Client: The target is a type II toxin-antitoxin system death-on-curing family toxin from Flammeovirgaceae: MMELEDIIKIHQYLVKEFGGHNGIRDKELLSSAILRPFMTFGGMELYKTPEERASAYLESILVNHPFVDGNKRTGYTLMRLMLLNNGKDLKATKKERYEMIMKVASGEYDYDHILNWLFRHTTKRK

The starting nanobody, numbered sequentially, is: EVQLQASGGGFVQPGGSLRLSCAASGYTISSYAMGWFRQAPGKEREFVSAIMSGSSNRTYYADSVKGRFTISRDNSKNTVYLQMNSLRAEDTATYYCAPGDYTYIGGSLKEAYYWGQGTQVTVSS

Here is the predicted structure of the unmutated complex.
């Protein structure tokens, strides 16, 4: 599990590299978003697969909007890192990825939609 | 200091209903997940239900209660509820609420160390 500090550093890097204002808009919503994929209740994991955890990252960052800028790029990056760290990667065109991200950001796609999309667009990492 | 107080338990006949409440102090439940556990005498504490934080209303249920129990949250009252319908004898237990195993307090990841007092639910004919 990435620490809160690591995720803030990722966001800072992405804003520096690709533009936008640095800063956290809502620290509690950020904390909630990064904790969600690893949440346990009495040791029981609510999200068990890399796809489930990646879906939780993406939905929570894009919906919670915890940063001033760069939420879409940060949410996408955290989702993809979850897959990569578990030997998987996306199998989708840039257009397909962008359209999915926009649907999540607009609220059209929820967690279940993201998870189904990942099942159709994930492959073993080369 | 974080404190969680479960209430609303009681004695009820099979098929009856109860609504449990969990009031939190020192902790903003709207920002974090919350859940319910139960423990019958001589048994391990078991997961009942959880509700996620944020704008998502994602909920989770143990198979044994799915379709009969509904978890909900009222952020204005900083309170989580468990609506229990179609109660059965096997639902008899002390019910506890908890914020999960870990949560952020003041920007630091902390073990959630207070489960509070439970509330007794007894289902018997």
């Amino acid at each position: 599990m990435m620490e809160l500090e690591d995720i803030i550093k990722i966001h800072q890097y992405l804003v520096k590299e690709f533009g936008g204002h640095n800063g956290i808009r809502d620290k509690e919503l950020l904390s909630s978003a990064i904790l969600r994929p690893f949440m346990t209740f009495g040791g029981m994991e609510l999200y068990k697969t890399p796809e489930e955890r990646a879906s939780a990252y993406l939905e929570s960052i894009l919906v919670n909007h915890p940063f001033v800028d760069g939420n879409k790029r940060t949410g996408y990056t955290l989702m993809r890192l979850m897959l990569l760290n578990n030997g998987k990667d996306l199998k989708a065109t840039k257009k397909e990825r962008y359209e999915m991200i926009m649907k999540v950001a607009s609220g059209e796609y929820d967690y279940d939609h993201i998870l189904n999309w990942l099942f159709r667009h994930t492959t073993k990492r080369k | 200091e974080v404190q969680l107080q479960a209430s609303g338990g009681g004695f009820v006949q099979p098929g009856g209903s109860l609504r449990l409440s969990c009031a939190a102090s020192g902790y903003t439940i709207s920002s974090y997940a919350m859940g319910w556990f139960r423990q019958a005498p001589g048994k391990e504490r078991e997961f009942v239900s959880a509700i996620m934080s944020g704008s998502s209303n994602r909920t989770y249920y143990a198979d044994s209660v799915k379709g009969r129990f509904t978890i909900s949250r009222d952020n204005s009252k900083n309170t989580v509820y468990l609506q229990m319908n179609s109660l059965r004898a096997e639902d008899t237990a002390t019910y506890y609420c908890a914020p999960g195993d870990y949560t952020y307090i003041g920007g630091s990841l902390k073990e959630a160390y207070y489960w509070g007092q439970g509330t007794q639910v007894t289902v018997s004919s």

Consultant: All structures and mutation effects here are computed predictions, not measurements.

Client: Is S31A likely to hurt the interaction with the target?

Consultant: No, it is predicted to help. Serine at this CDR1 position only grazes target S32, whereas alanine's backbone hydrogen-bonds to it. Binder S53, S55 and Y60 also gain hydrogen bonds, so the benefit may come from better overall seating. This becomes the parent sequence.

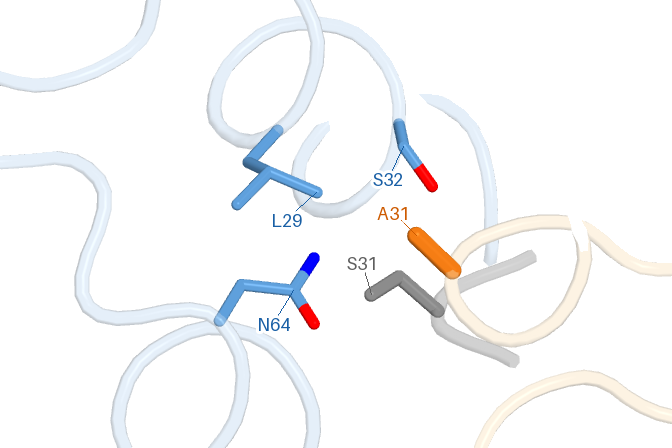
S31A near target L29, S32 and N64, with the old side chain gray, the new one orange and target residues blue. Here and below, any dashes link polar atoms that lie close in one sampled model; the text follows the consensus of the predictions, so the two can differ.

Client: Is G35F+S53V+Y104M an upgrade or a downgrade?

Consultant: A large predicted downgrade, with no reliable binding arrangement. In the parent, binder S53 hydrogen-bonds to target R36, and binder Y104 rests against target S31, I34 and L35. Valine lacks serine's hydroxyl, and phenylalanine may crowd target F41, but I cannot separate these effects.

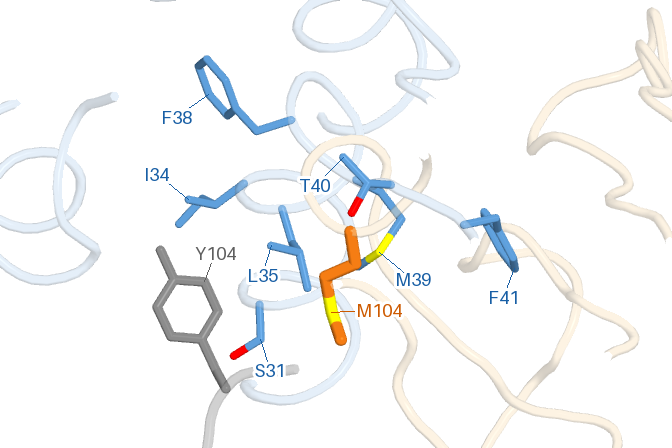
Y104M on the parent's pose, near target S31, I34 and L35.

Client: Does Y32N+M52F+D101T improve complementarity?

Consultant: No, modelled binding worsens sharply, and the nanobody finds no convincing placement. Three contact points change together: binder Y32 against target S32, binder M52 against target Y47 and Y111, and binder D101 against the target's T40–G43 loop. Any could be responsible.

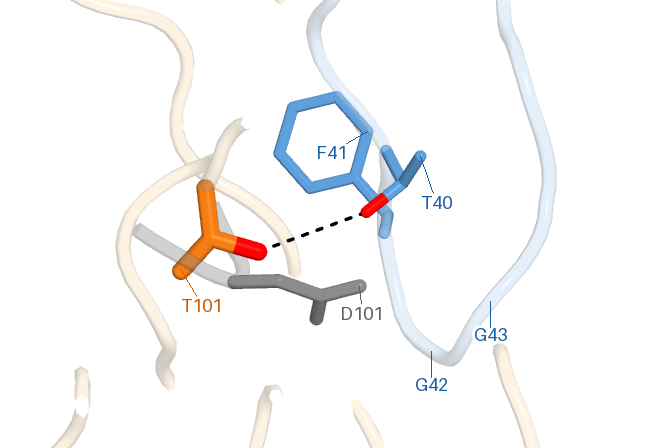
D101T beside target T40, F41, G42 and G43.

Client: Would D101S alone weaken the interaction?

Consultant: Yes, it likely does. In CDR3, aspartate hydrogen-bonds to target T40 and the backbones of G42 and G43. Serine keeps only the backbone pairing with T40. The nanobody shifts, bringing its R58 near the like-charged target R36. This parent's pose seems to rely on the aspartate.

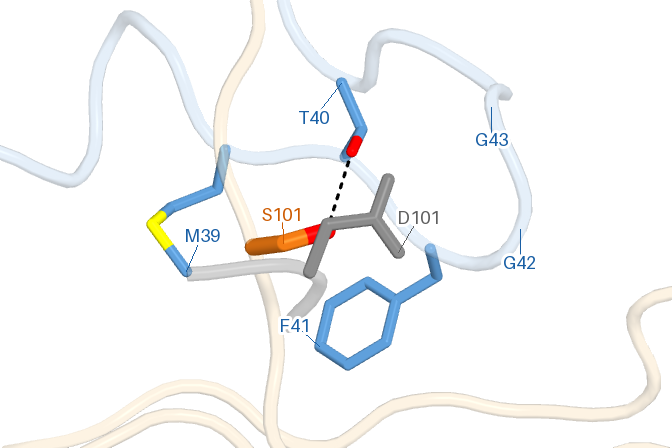
D101S beside target M39 through G43.

Client: Is A31Y+M34N+G35M a step up or down?

Consultant: A long step down in the prediction, leaving no dependable pose. Binder A31 bonds to target S32 in the parent, while binder M34 and G35 only brush target F41. Position 34 usually faces a nanobody's core, so asparagine might disturb the fold, though no mutation is isolated.

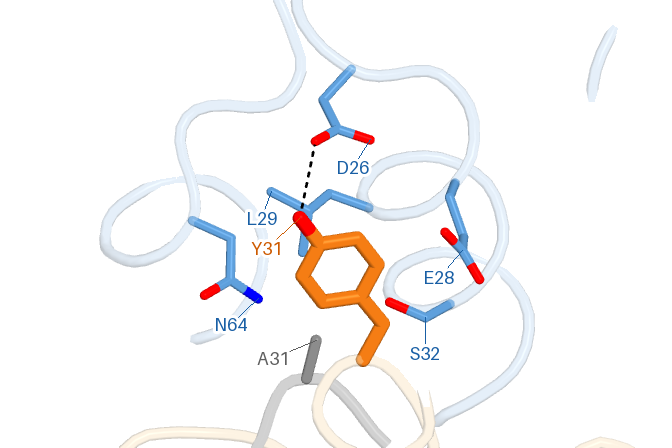
A31Y near target E28, L29 and S32.

Client: Does M52R give a better fit?

Consultant: Yes, predicted binding improves. In CDR2, methionine lies against target Y47 and Y111. Arginine keeps the Y47 contact and hydrogen-bonds to the backbone of target L46. A long side chain with a donor at its tip appears to suit this spot, despite a lost salt bridge between binder R58 and target D112. M52R joins the parent sequence.

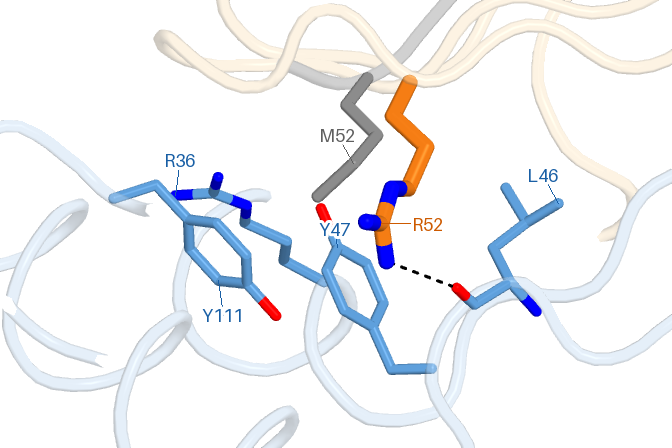
M52R among target R36, L46, Y47 and Y111.

Client: Is D101N+I105L+L109Y likely to do harm?

Consultant: No, the interaction probably stays about the same. Binder N101 retains only its backbone pairing with target T40, and neither L105 nor Y109 holds a lasting contact. As the pose moves, binder Y32 and A33 settle against target M39, and binder A98 against target F41, perhaps compensating. The parent is unchanged.

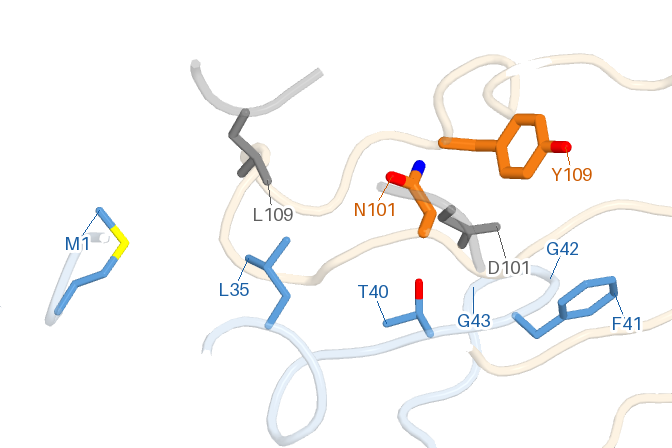
D101N and L109Y with target M1, L35 and T40 through G43.

Client: Is G106L an upgrade or a downgrade?

Consultant: A predicted downgrade. Neither residue steadily touches the target, so direct contacts don't explain it. Replacing glycine may reshape CDR3: the nanobody moves, its D101 loses a hydrogen bond to target T40, and its S53 loses one to target R36.

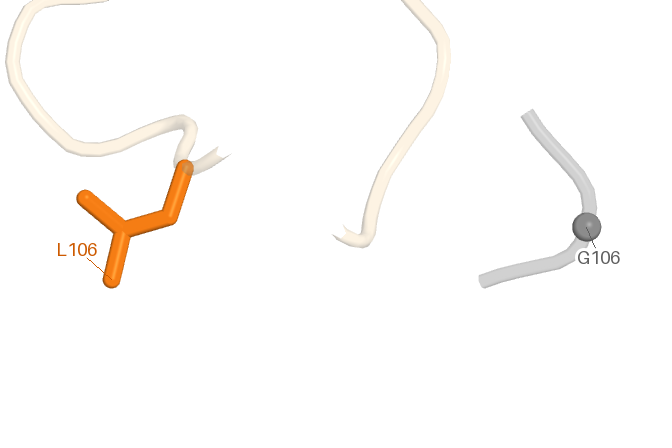
G106L, with the old binder laid onto the new pose and no target residue close enough to draw.

Client: Does A31L+T103Y+I105L improve complementarity?

Consultant: Yes, computed binding improves. Binder L31 fits against target E28, L29 and S32, where alanine made only glancing contact. Binder Y103 lies on target T40 and pairs backbones with F38, whereas threonine merely skimmed target L35. Binder L105 makes no steady contact.

The pose shifts, with binder Y32 gaining target E28 and M39 while binder D101 keeps only its backbone pairing. The larger side chains plausibly cover more surface, but the credit is shared. All three enter the parent sequence.

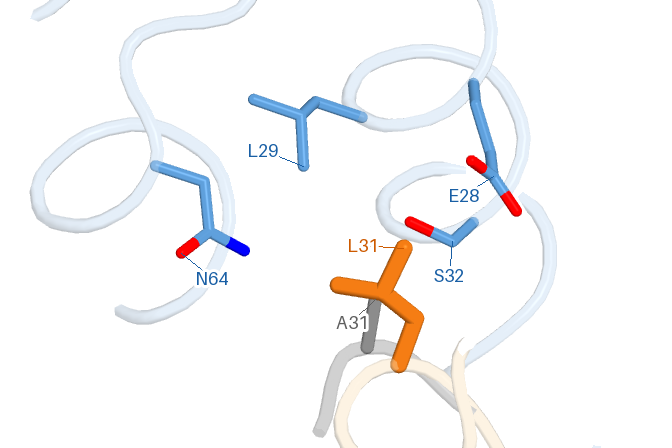
A31L near target E28, L29, S32 and N64.

Client: Would A98L hurt the interaction?

Consultant: No, it is expected to change little. At the base of CDR3, both alanine and leucine touch target F41, and binder Y32 trades packing on target M39 for E28. The extra bulk seems tolerated but unnecessary, so the parent keeps alanine.

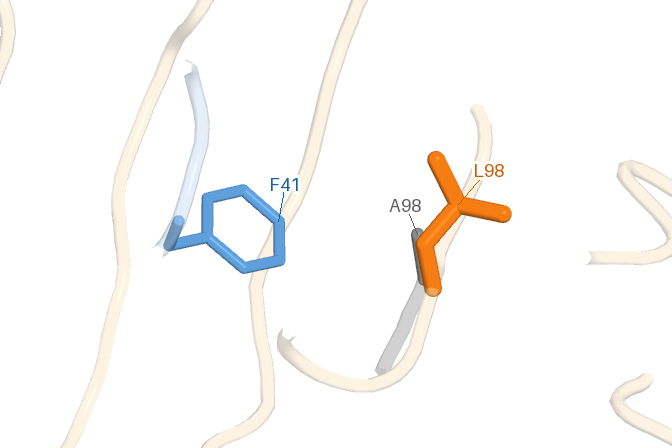
A98L beside target F41.

Client: Is Y32G a gain or a loss for binding?

Consultant: A predicted loss. This CDR1 tyrosine hydrogen-bonds to target E28 and leans on target S32 and M39. Glycine leaves only a faint contact with M39, suggesting the site benefits from a ring with a polar tip.

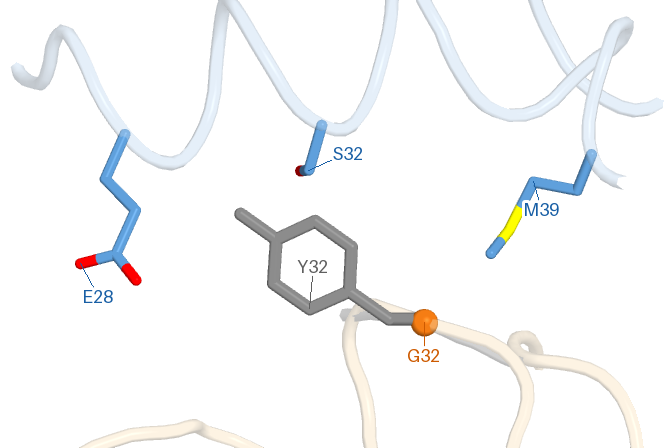
Y32G near target E28, S32 and M39.

Client: Does D101S+G106L+L109G make a better match?

Consultant: Yes, modelled binding improves, although D101S and G106L each hurt earlier parents. By now binder D101 offers only backbone pairing with target T40, which serine preserves, so there is probably less to lose. Binder positions 106 and 109 have no steady contacts before or after, but relocating a glycine may alter the loop. Elsewhere, binder T28 gains hydrogen bonds to target E28, and binder F47 meets target G42. The combination becomes the parent sequence.

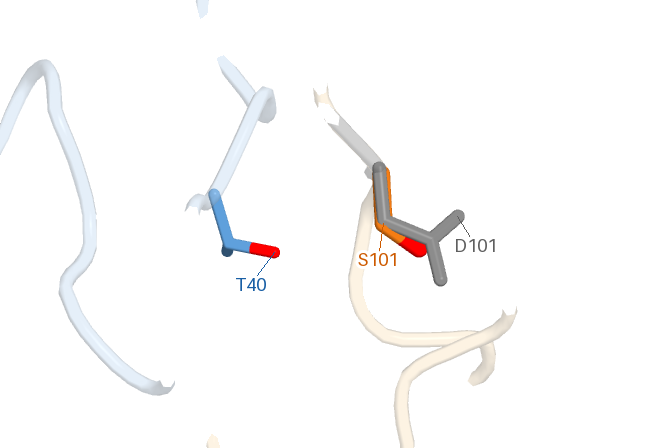
D101S beside target T40.

Client: Is R52F+G54D+L106M likely to weaken the interaction?

Consultant: Yes, the model predicts a severe loss. Binder F52 still covers target L46 and Y47 but cannot make arginine's hydrogen bond. Binder D54 gains contacts with target Y47 and Y111, yet puts negative charge near target E59. Binder M106 has no stable contact, and binder S53 loses its backbone bond to target R36. The CDR2 mutations are plausible causes, though neither is isolated.

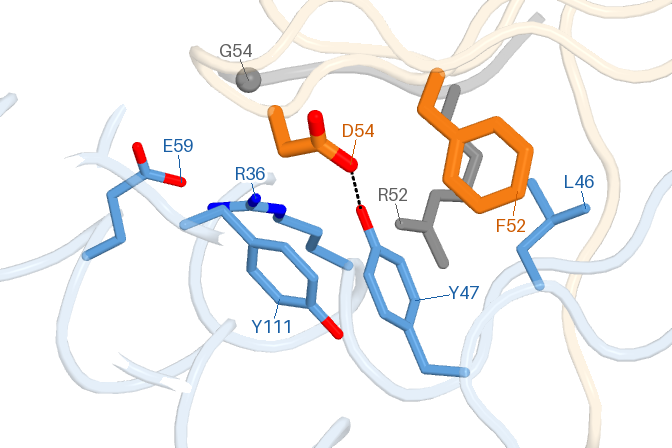
R52F and G54D among target R36, L46, Y47, E59 and Y111.

Client: Is E111I an upgrade or a downgrade?

Consultant: A downgrade, by the prediction. This CDR3 glutamate hydrogen-bonds to target T40 and the backbone of G43. Isoleucine can do neither and loses contact, while binder T28 also releases target E28. The loop apparently favors a hydrogen-bond acceptor here.

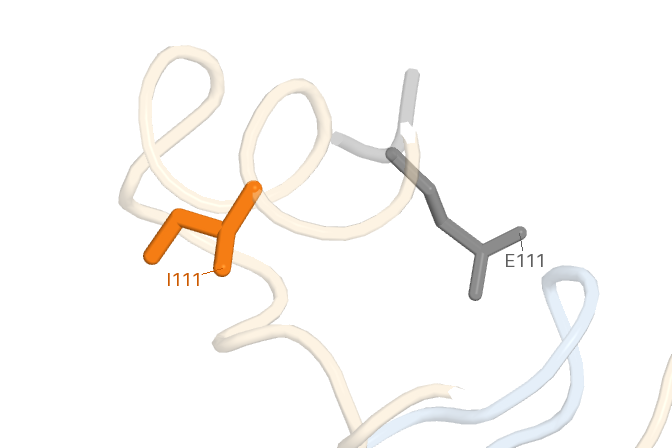
E111I, with the old binder laid onto the new pose and no target residue close enough to draw.

Client: Does G35I+G54F+Y102F improve complementarity?

Consultant: No, predicted binding falls steeply, with no trustworthy pose. In the parent, binder G35 sits near target F41, binder G54 near target R36 and E59, and binder Y102 on target L35. Bulk replacing the glycines may cause crowding. Every design that enlarges G35 fares very poorly, but each carries other mutations.

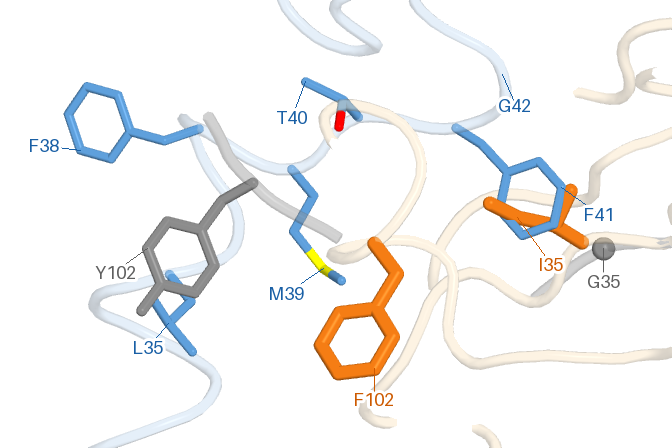
Y102F and G35I on the parent's pose, near target L35 and F38 through G42.

Client: Which design is best overall?

Consultant: It carries S31L+M52R+D101S+T103Y+I105L+G106L+L109G and is predicted to bind far better than the start, with a confidently modelled interface: EVQLQASGGGFVQPGGSLRLSCAASGYTISLYAMGWFRQAPGKEREFVSAIRSGSSNRTYYADSVKGRFTISRDNSKNTVYLQMNSLRAEDTATYYCAPGSYYYLLGSGKEAYYWGQGTQVTVSS

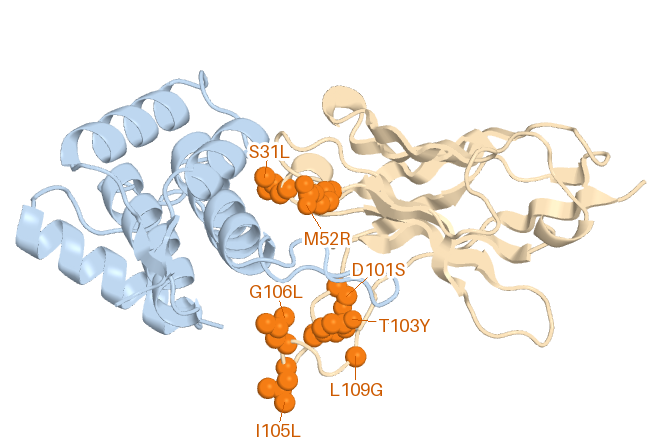
The final complex, with the target pale blue, the binder pale orange and side chains that differ from the start as orange spheres.

Client: What does this target want from a binder?

Consultant: The predictions favor enclosing the target's M39–Y47 loop. Binder F37, F47, A50, A98 and Y113 give target F41 a nonpolar cradle, while backbone pairing at binder position 101 and an acceptor at binder E111 hold target T40 and G43. Binder Y103 adds aromatic cover over T40.

On one side, they favor leucine at binder position 31 and tyrosine at 32, against the target's E28–S32 helix. On the other, they favor binder R52 as a long donor to target L46, with small polar S53 and S55 meeting target R36 and E59.

Avoid stripping the side chain from binder Y32 or making binder E111 nonpolar. More tentatively, keep binder G35 and G54 small and retain R52. Judge mutations at binder positions 101 and 106 in context, since their predicted effects appear to depend on the surrounding sequence and pose.